A minibinder against the ATP synthase epsilon chain

The binder covers a patch of beta strands and adjoining loops on the ATP synthase epsilon chain from Eubacteriales. The surface is largely nonpolar in the middle, with charged side chains around its rim.

Target sequence: MNMAELKSNQFNLVIISPERKFYNAPVERVTFRTTEGDLGVLKGHIPLTVGLSSGHCKIQIDANTTHIGVIHGGFAEIQPDQVTILVDAAEWPDEIDVERAKRRMRKAEEIISSPTSGDLAIKRARYSMLKQMARIEVSSMKEGSSYRGEFLADEES

Starting binder, 81 residues: GYTKEEKEKIAKRKEVLAVAVRLIDALEEFIDAPTPESEKALKERLEELEKASKKTDEEFKEIMRGFLKSKRKTYEAYKNQ

Backbone model:
Amino acid sequence: MNMAELKSNQFNLVIISPERKFYNAPVERVTFRTTEGDLGVLKGHIPLTVGLSSGHCKIQIDANTTHIGVIHGGFAEIQPDQVTILVDAAEWPDEIDVERAKRRMRKAEEIISSPTSGDLAIKRARYSMLKQMARIEVSSMKEGSSYRGEFLADEES
Amino acid sequence: GYTKEEKEKIAKRKEVLAVAVRLIDALEEFIDAPTPESEKALKERLEELEKASKKTDEEFKEIMRGFLKSKRKTYEAYKNQ
């Protein structure tokens, strides 16, 4: 079912984690951190599959409304009228426990700096550090918004 | 708190996502260097994802069915180059 009439500059954005459908609505732009840097997607982008890193995800619904969240890992499947992002985890700014993120970052740092840590443990700790840094960054951003799908979620059924 | 059923659904979804990421890596490797070894690895990831997807809930099955169809199409397109 159509949610709302799609404008010519809009595409459908779906962001799904194992726990929930994090976002599902038409947007004008989405920007997220790939393994090779930030990628901004507009309607009509050629088909592309990209791996994701941990970082902010900016969701521009229209000229006046932008939501920001953090996403971790996974991949994005990009099509001209549809972007589907499958993530390991996703959080809105108000869902982030900053003190927990700082504690996890300290734990990861201890593992990385320990002379007894093996290669696998260090790789896991570096990945954790990236996740916590991204959480802390997003929690401090002025652009952050806790409004997510409120005006579209109930209309999709 | 998640129920036991919800925890199992989430765990199966996590497993499928991990396999899907490995499939993307294998496909990229095959496209970059199409050898018998990279082709075998890709076919194994495709089969692995299909098996893992069957264990998930219907919503994730549908998503993975579309994803698999897309990646099989890409594989077929490059296999003959």

All structures and outcomes here come from computer prediction, and real binding may differ.

The starting design is the current lead at the outset, and each mutant is made from and compared with the current lead. The binder's first helix runs from the target's P18–E19 loop across its F75 and L86, while the third reaches the target's I16, K21, T49 and E77. Replacements always refer to binder residues.

The first mutant combines I10->E, L17->Y and E28->Y in the first helix. Predicted affinity falls sharply, and no reliable pose emerges. I10 lies against the target's P18 and E19, where glutamate could meet a like charge. L17 nestles among the target's F75, L86, V87 and D88, which tyrosine may crowd. E28 has no steady contact.

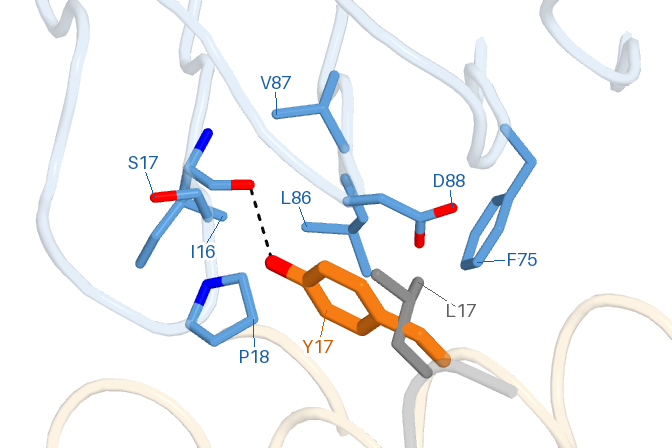
L17->Y by the target's F75, L86, V87 and D88, with the old side chain gray, the new one orange and target residues blue. Throughout, dashed lines are the polar contacts of just the one model drawn; the text follows the consensus of the predictions, so the two can differ.

With Y2->F in the opening loop and P36->E in the second helix, predicted affinity is lower. Phenylalanine rests on the target's E19 as tyrosine does, and position 36 stays out of contact, so the contacts leave the loss unexplained.

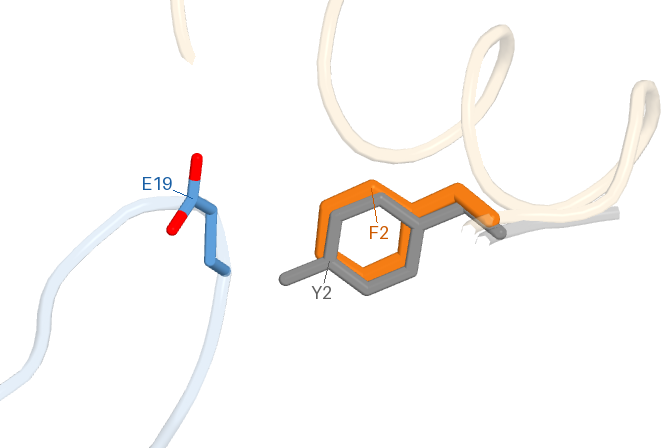
Y2->F beside the target's E19.

S70->T and K71->A change the third helix, and predicted affinity falls. Threonine keeps serine's hydrogen bond to the target's E77. Alanine gives up lysine's salt bridge to that residue and its hydrogen bond to the target's T49, a possible cost even though the binder's F67 now reaches T49.

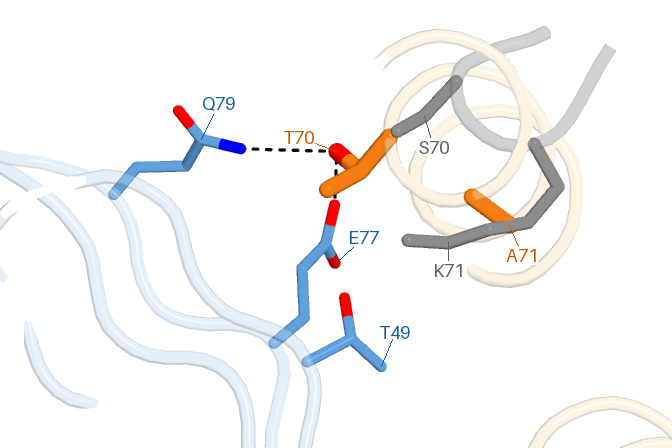
S70->T and K71->A with the target's T49, E77 and Q79.

Combining R13->E, L17->Y and F67->D leaves predicted affinity far lower and the pose uncertain. R13 hydrogen-bonds to the backbone of the target's P18, a donor role glutamate cannot fill. F67 covers the target's F75 and E77, so aspartate would bring acid close to acid. Tyrosine again enlarges position 17.

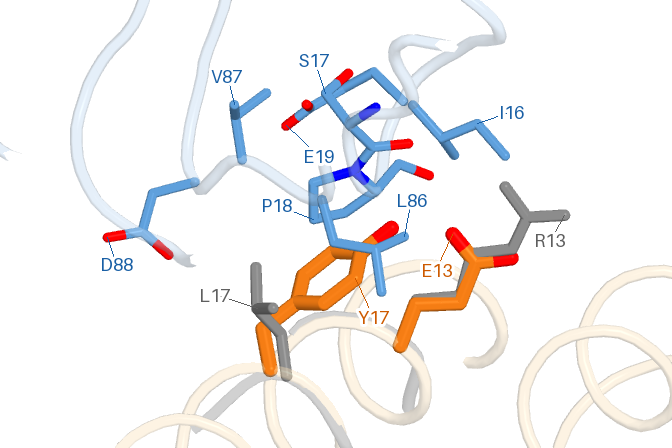
L17->Y and R13->E overlaid on the current lead's pose, near the target's P18, E19 and L86.

For R13->Q, L17->F and S70->T, predicted affinity drops steeply, with no dependable placement. Glutamine may fall short of the target's P18 backbone, and phenylalanine is bulkier than the leucine beside the target's L86. The three effects cannot be separated.

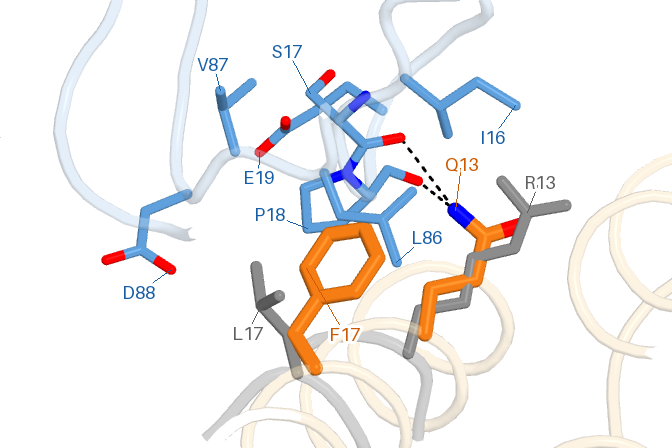
L17->F and R13->Q by the target's P18, E19 and L86.

A20->R with F67->A gives much lower predicted affinity and no trustworthy pose. Both original residues touch the target's F75. Wedging in a long, charged side chain on one side while removing a ring on the other plausibly spoils that nonpolar packing.

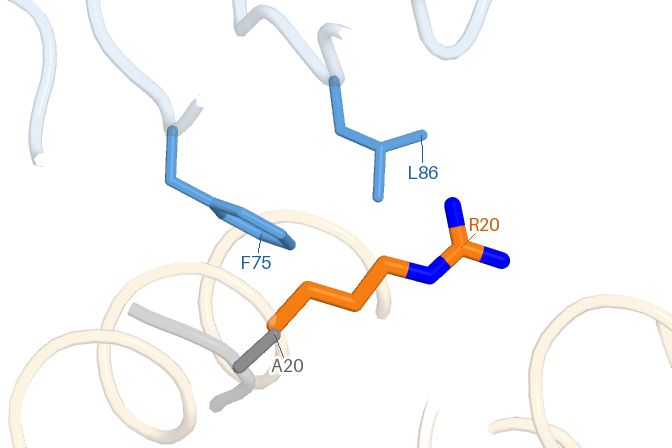
A20->R superimposed on the current lead's pose, with the target's F75 and L86.

Under R13->E, K14->T and F67->V, predicted affinity falls a long way and the binder finds no clear position. R13 and K14 both lie on the target's P18, and K14 pairs with its E19. Losing both positive charges probably suits this acidic loop poorly, while valine offers the target's F75 less surface.

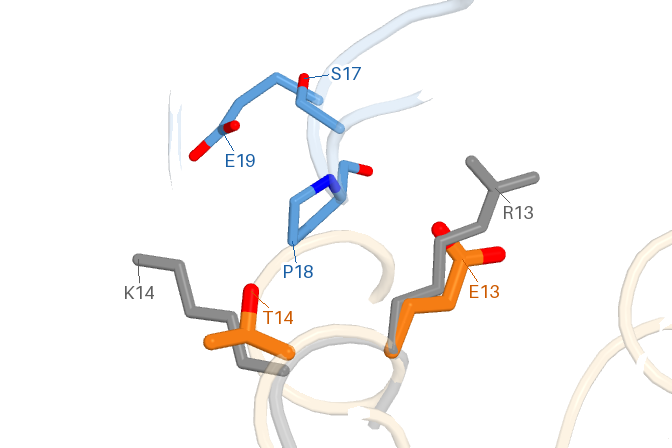
K14->T and R13->E laid onto the current lead's pose, by the target's S17, P18 and E19.

Another mutant carries R13->V and A20->F. Its predicted affinity is far lower, and its pose unresolved. Valine's side chain cannot hydrogen-bond to the target's P18, and a ring may not fit where alanine meets the target's F75.

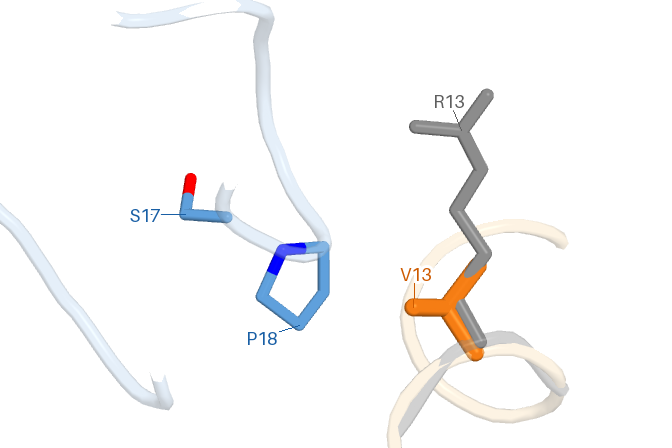
R13->V overlaid on the current lead's pose, next to the target's S17 and P18.

Y2->F, R13->K and E47->I together lower predicted affinity. Lysine still lies on the target's P18 but loses the backbone hydrogen bond, suggesting that charge alone does not substitute for arginine. F2 keeps its contact with the target's E19, and position 47 in the second helix makes none.

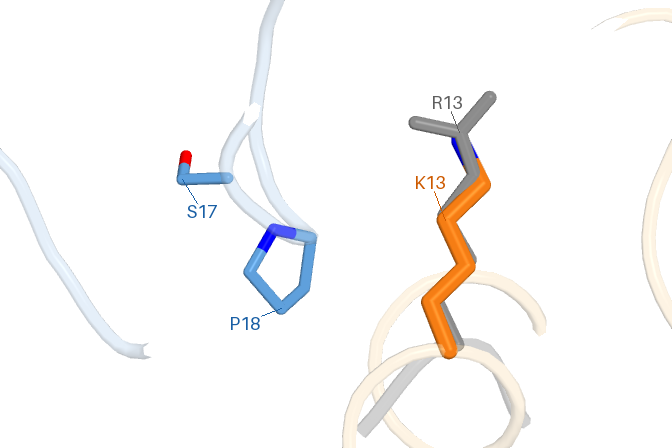
R13->K with the target's S17 and P18.

When Y2->V, L17->F and I63->L are combined, predicted affinity falls heavily and no pose is well supported. Valine shrinks the side chain beside the target's E19, and the other two replacements reshape both residues packed from opposite helices onto its L86. Any of them could contribute.

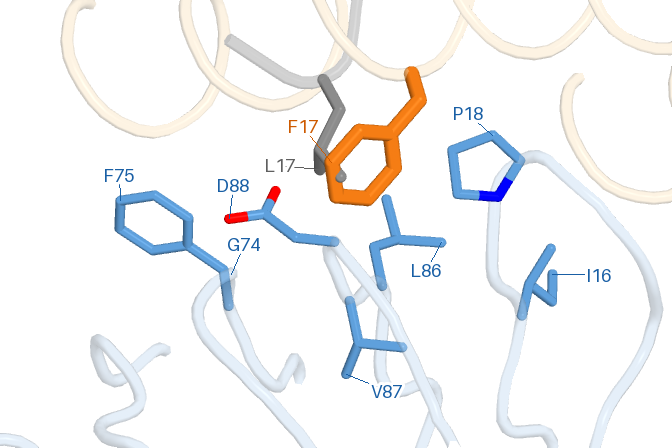
L17->F among the target's F75, L86, V87 and D88.

The pair K4->E and K71->M makes predicted affinity much lower, leaving the binder's placement in doubt. K4 has no steady contact. Methionine cannot reproduce K71's polar links to the target's T49 and E77, but alanine also lacks them and retains a pose, so they do not explain the size of this loss.

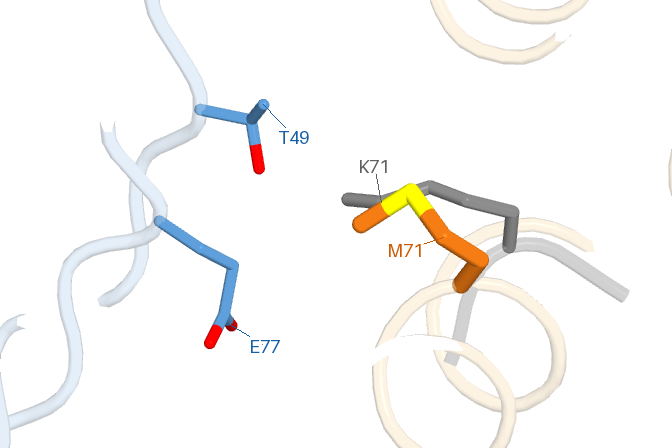
K71->M near the target's T49 and E77.

R13->L, K14->L and L17->I put aliphatic side chains along the first helix. Predicted affinity falls sharply, with no credible pose. The leucines can supply neither the hydrogen bond to the target's P18 nor the salt bridge to its E19, and isoleucine's branching may fit differently against its L86.

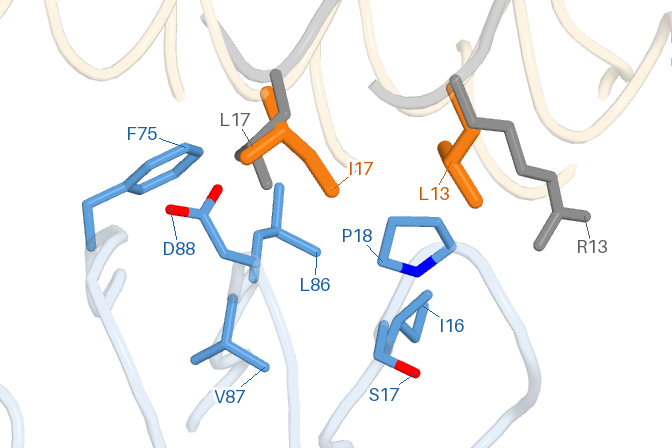
L17->I and R13->L with the target's P18, F75 and L86.

With L17->F, F60->M and I63->L, predicted affinity is lower. F17 keeps the target's L86 and V87 but trades its F75 and D88 for S17 and P18, suggesting that the ring sits differently from leucine. M60 loses phenylalanine's contacts with the target's I16 and L86, and position 63 moves from L86 to I16.

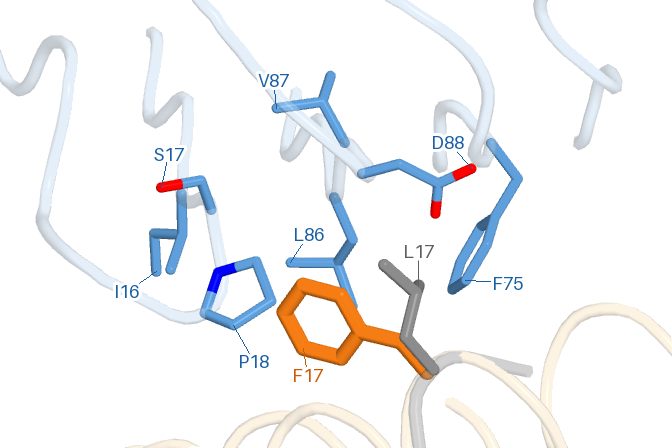
L17->F amid the target's S17, P18, L86 and V87.

V21->T in the first helix joins F60->Y and I63->L in the third. Predicted affinity rises sharply, and this mutant becomes the current lead. T21, like valine, only grazes the target's G74 and F75. Y60 merely brushes the target's I16, where phenylalanine packed on both I16 and L86, and L63 shifts from L86 onto I16. The helices may seat better, but the contacts do not explain so large a gain, and I63->L also appears in mutants that fare worse.

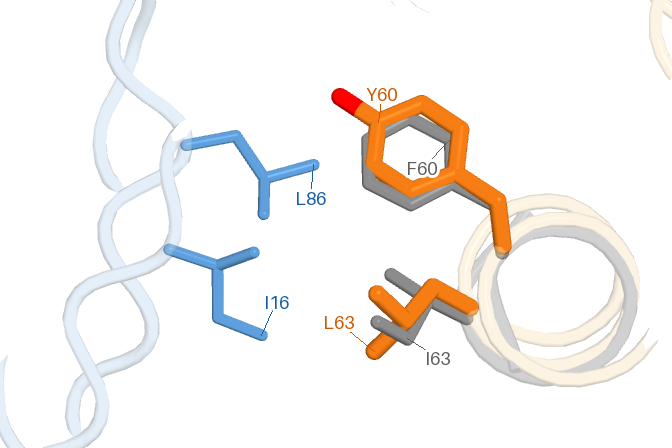
I63->L and F60->Y beside the target's I16 and L86.

Adding I24->L and K71->Q makes predicted affinity higher, so both are carried into the current lead. L24 keeps isoleucine's contact with the target's T49 but leaves its F75. Q71 only skims T49 and forms no salt bridge to the target's E77, showing that this bridge is dispensable here. Elsewhere, the binder's L63 gains the target's L86, and the target's E19 gains a salt bridge from K14 while losing a hydrogen bond from Y2. These adjustments may underlie the improvement.

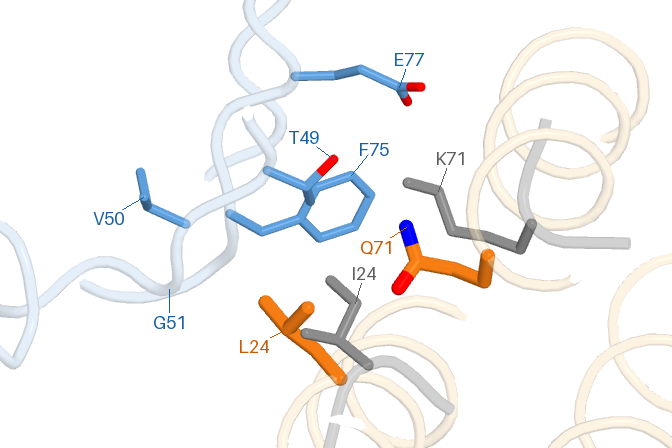
I24->L and K71->Q with the target's T49, F75 and E77.

R13->K plus L17->E sends predicted affinity far lower, without a convincing pose. Glutamate would place a charge against the target's nonpolar F75 and L86 and near its acidic D88, while lysine probably forfeits the hydrogen bond to its P18.

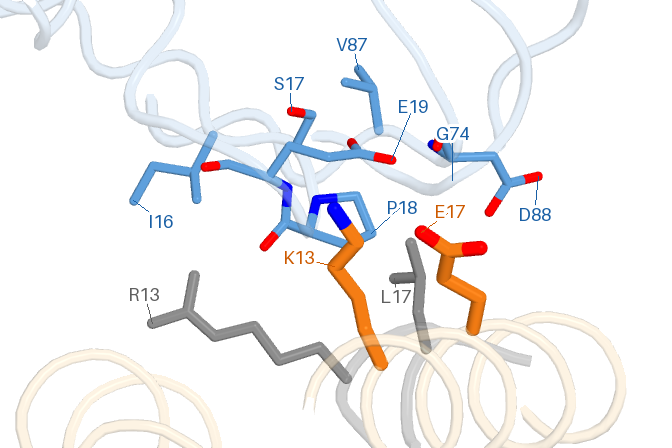
L17->E and R13->K superimposed on the current lead's pose, near the target's P18, V87 and D88.

With Y60->Q and G66->S in the third helix, predicted affinity falls steeply. Glutamine loses tyrosine's light touch on the target's I16 and L86, while serine, like glycine, hardly meets the target's E77. Such small contact changes explain little, though the ring may support the binder's own packing.

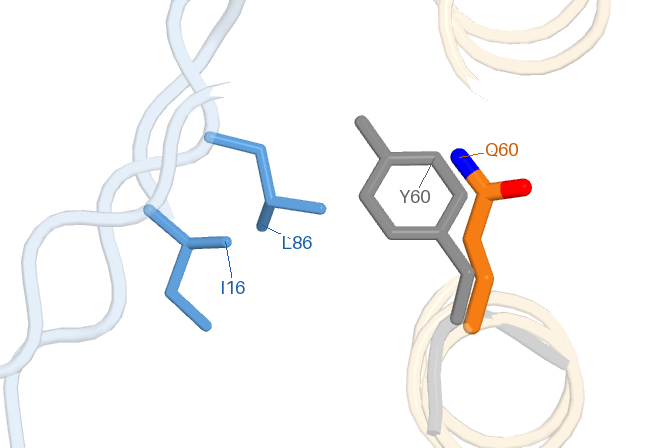
Y60->Q by the target's I16 and L86.

For R13->K, E48->Y and S70->F, predicted affinity is much lower and the pose shifts. K13 again lacks the hydrogen bond to the target's P18. F70 exchanges serine's bond to the target's E77 for packing on its P47, L48 and T49, perhaps displacing the binder. Position 48 of the binder stays out of contact.

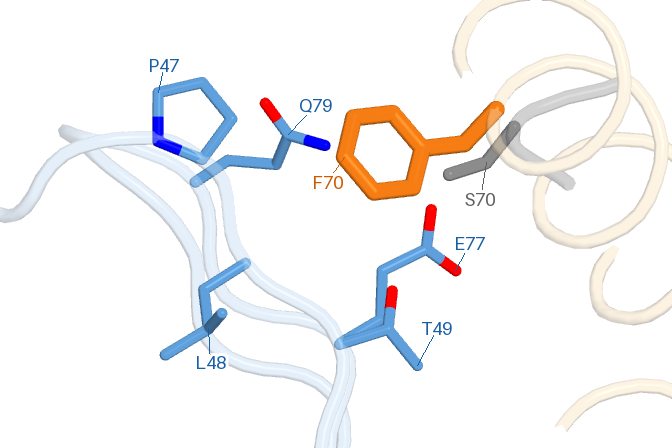
S70->F with the target's P47, L48, T49 and E77.

The best design carries V21->T, I24->L, F60->Y, I63->L and K71->Q. Its predicted affinity is far higher than the starting design's, and its interface is modelled with confidence.

Final sequence: GYTKEEKEKIAKRKEVLAVATRLLDALEEFIDAPTPESEKALKERLEELEKASKKTDEEYKELMRGFLKSQRKTYEAYKNQ

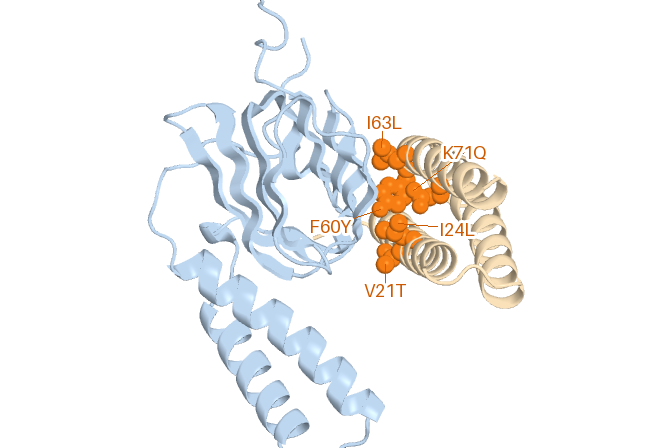
The final complex, with the target pale blue, the binder pale orange and side chains that differ from the start as orange spheres.

The predictions favor a nonpolar center: the binder's L17 against the target's F75, L86, V87 and D88, L63 on its I16 and L86, L24 on its T49, and F67 across its T49 and F75. Around this, they favor arginine at binder position 13 for the target's P18 backbone, lysine at 14 for its E19, and a small hydroxyl side chain at 70 for its E77. The binder's Y2 and I10 also cover the target's loop, and its E59 pairs with the target's K21. An aromatic ring at 60, threonine at 21 and glutamine at 71 accompany the best result.

The predictions disfavor rings or charge at binder position 17, bulk at 20 or 70, smaller side chains at 67, and any tested replacement of R13. Every mutant changes several residues, so these preferences are inferred from combinations.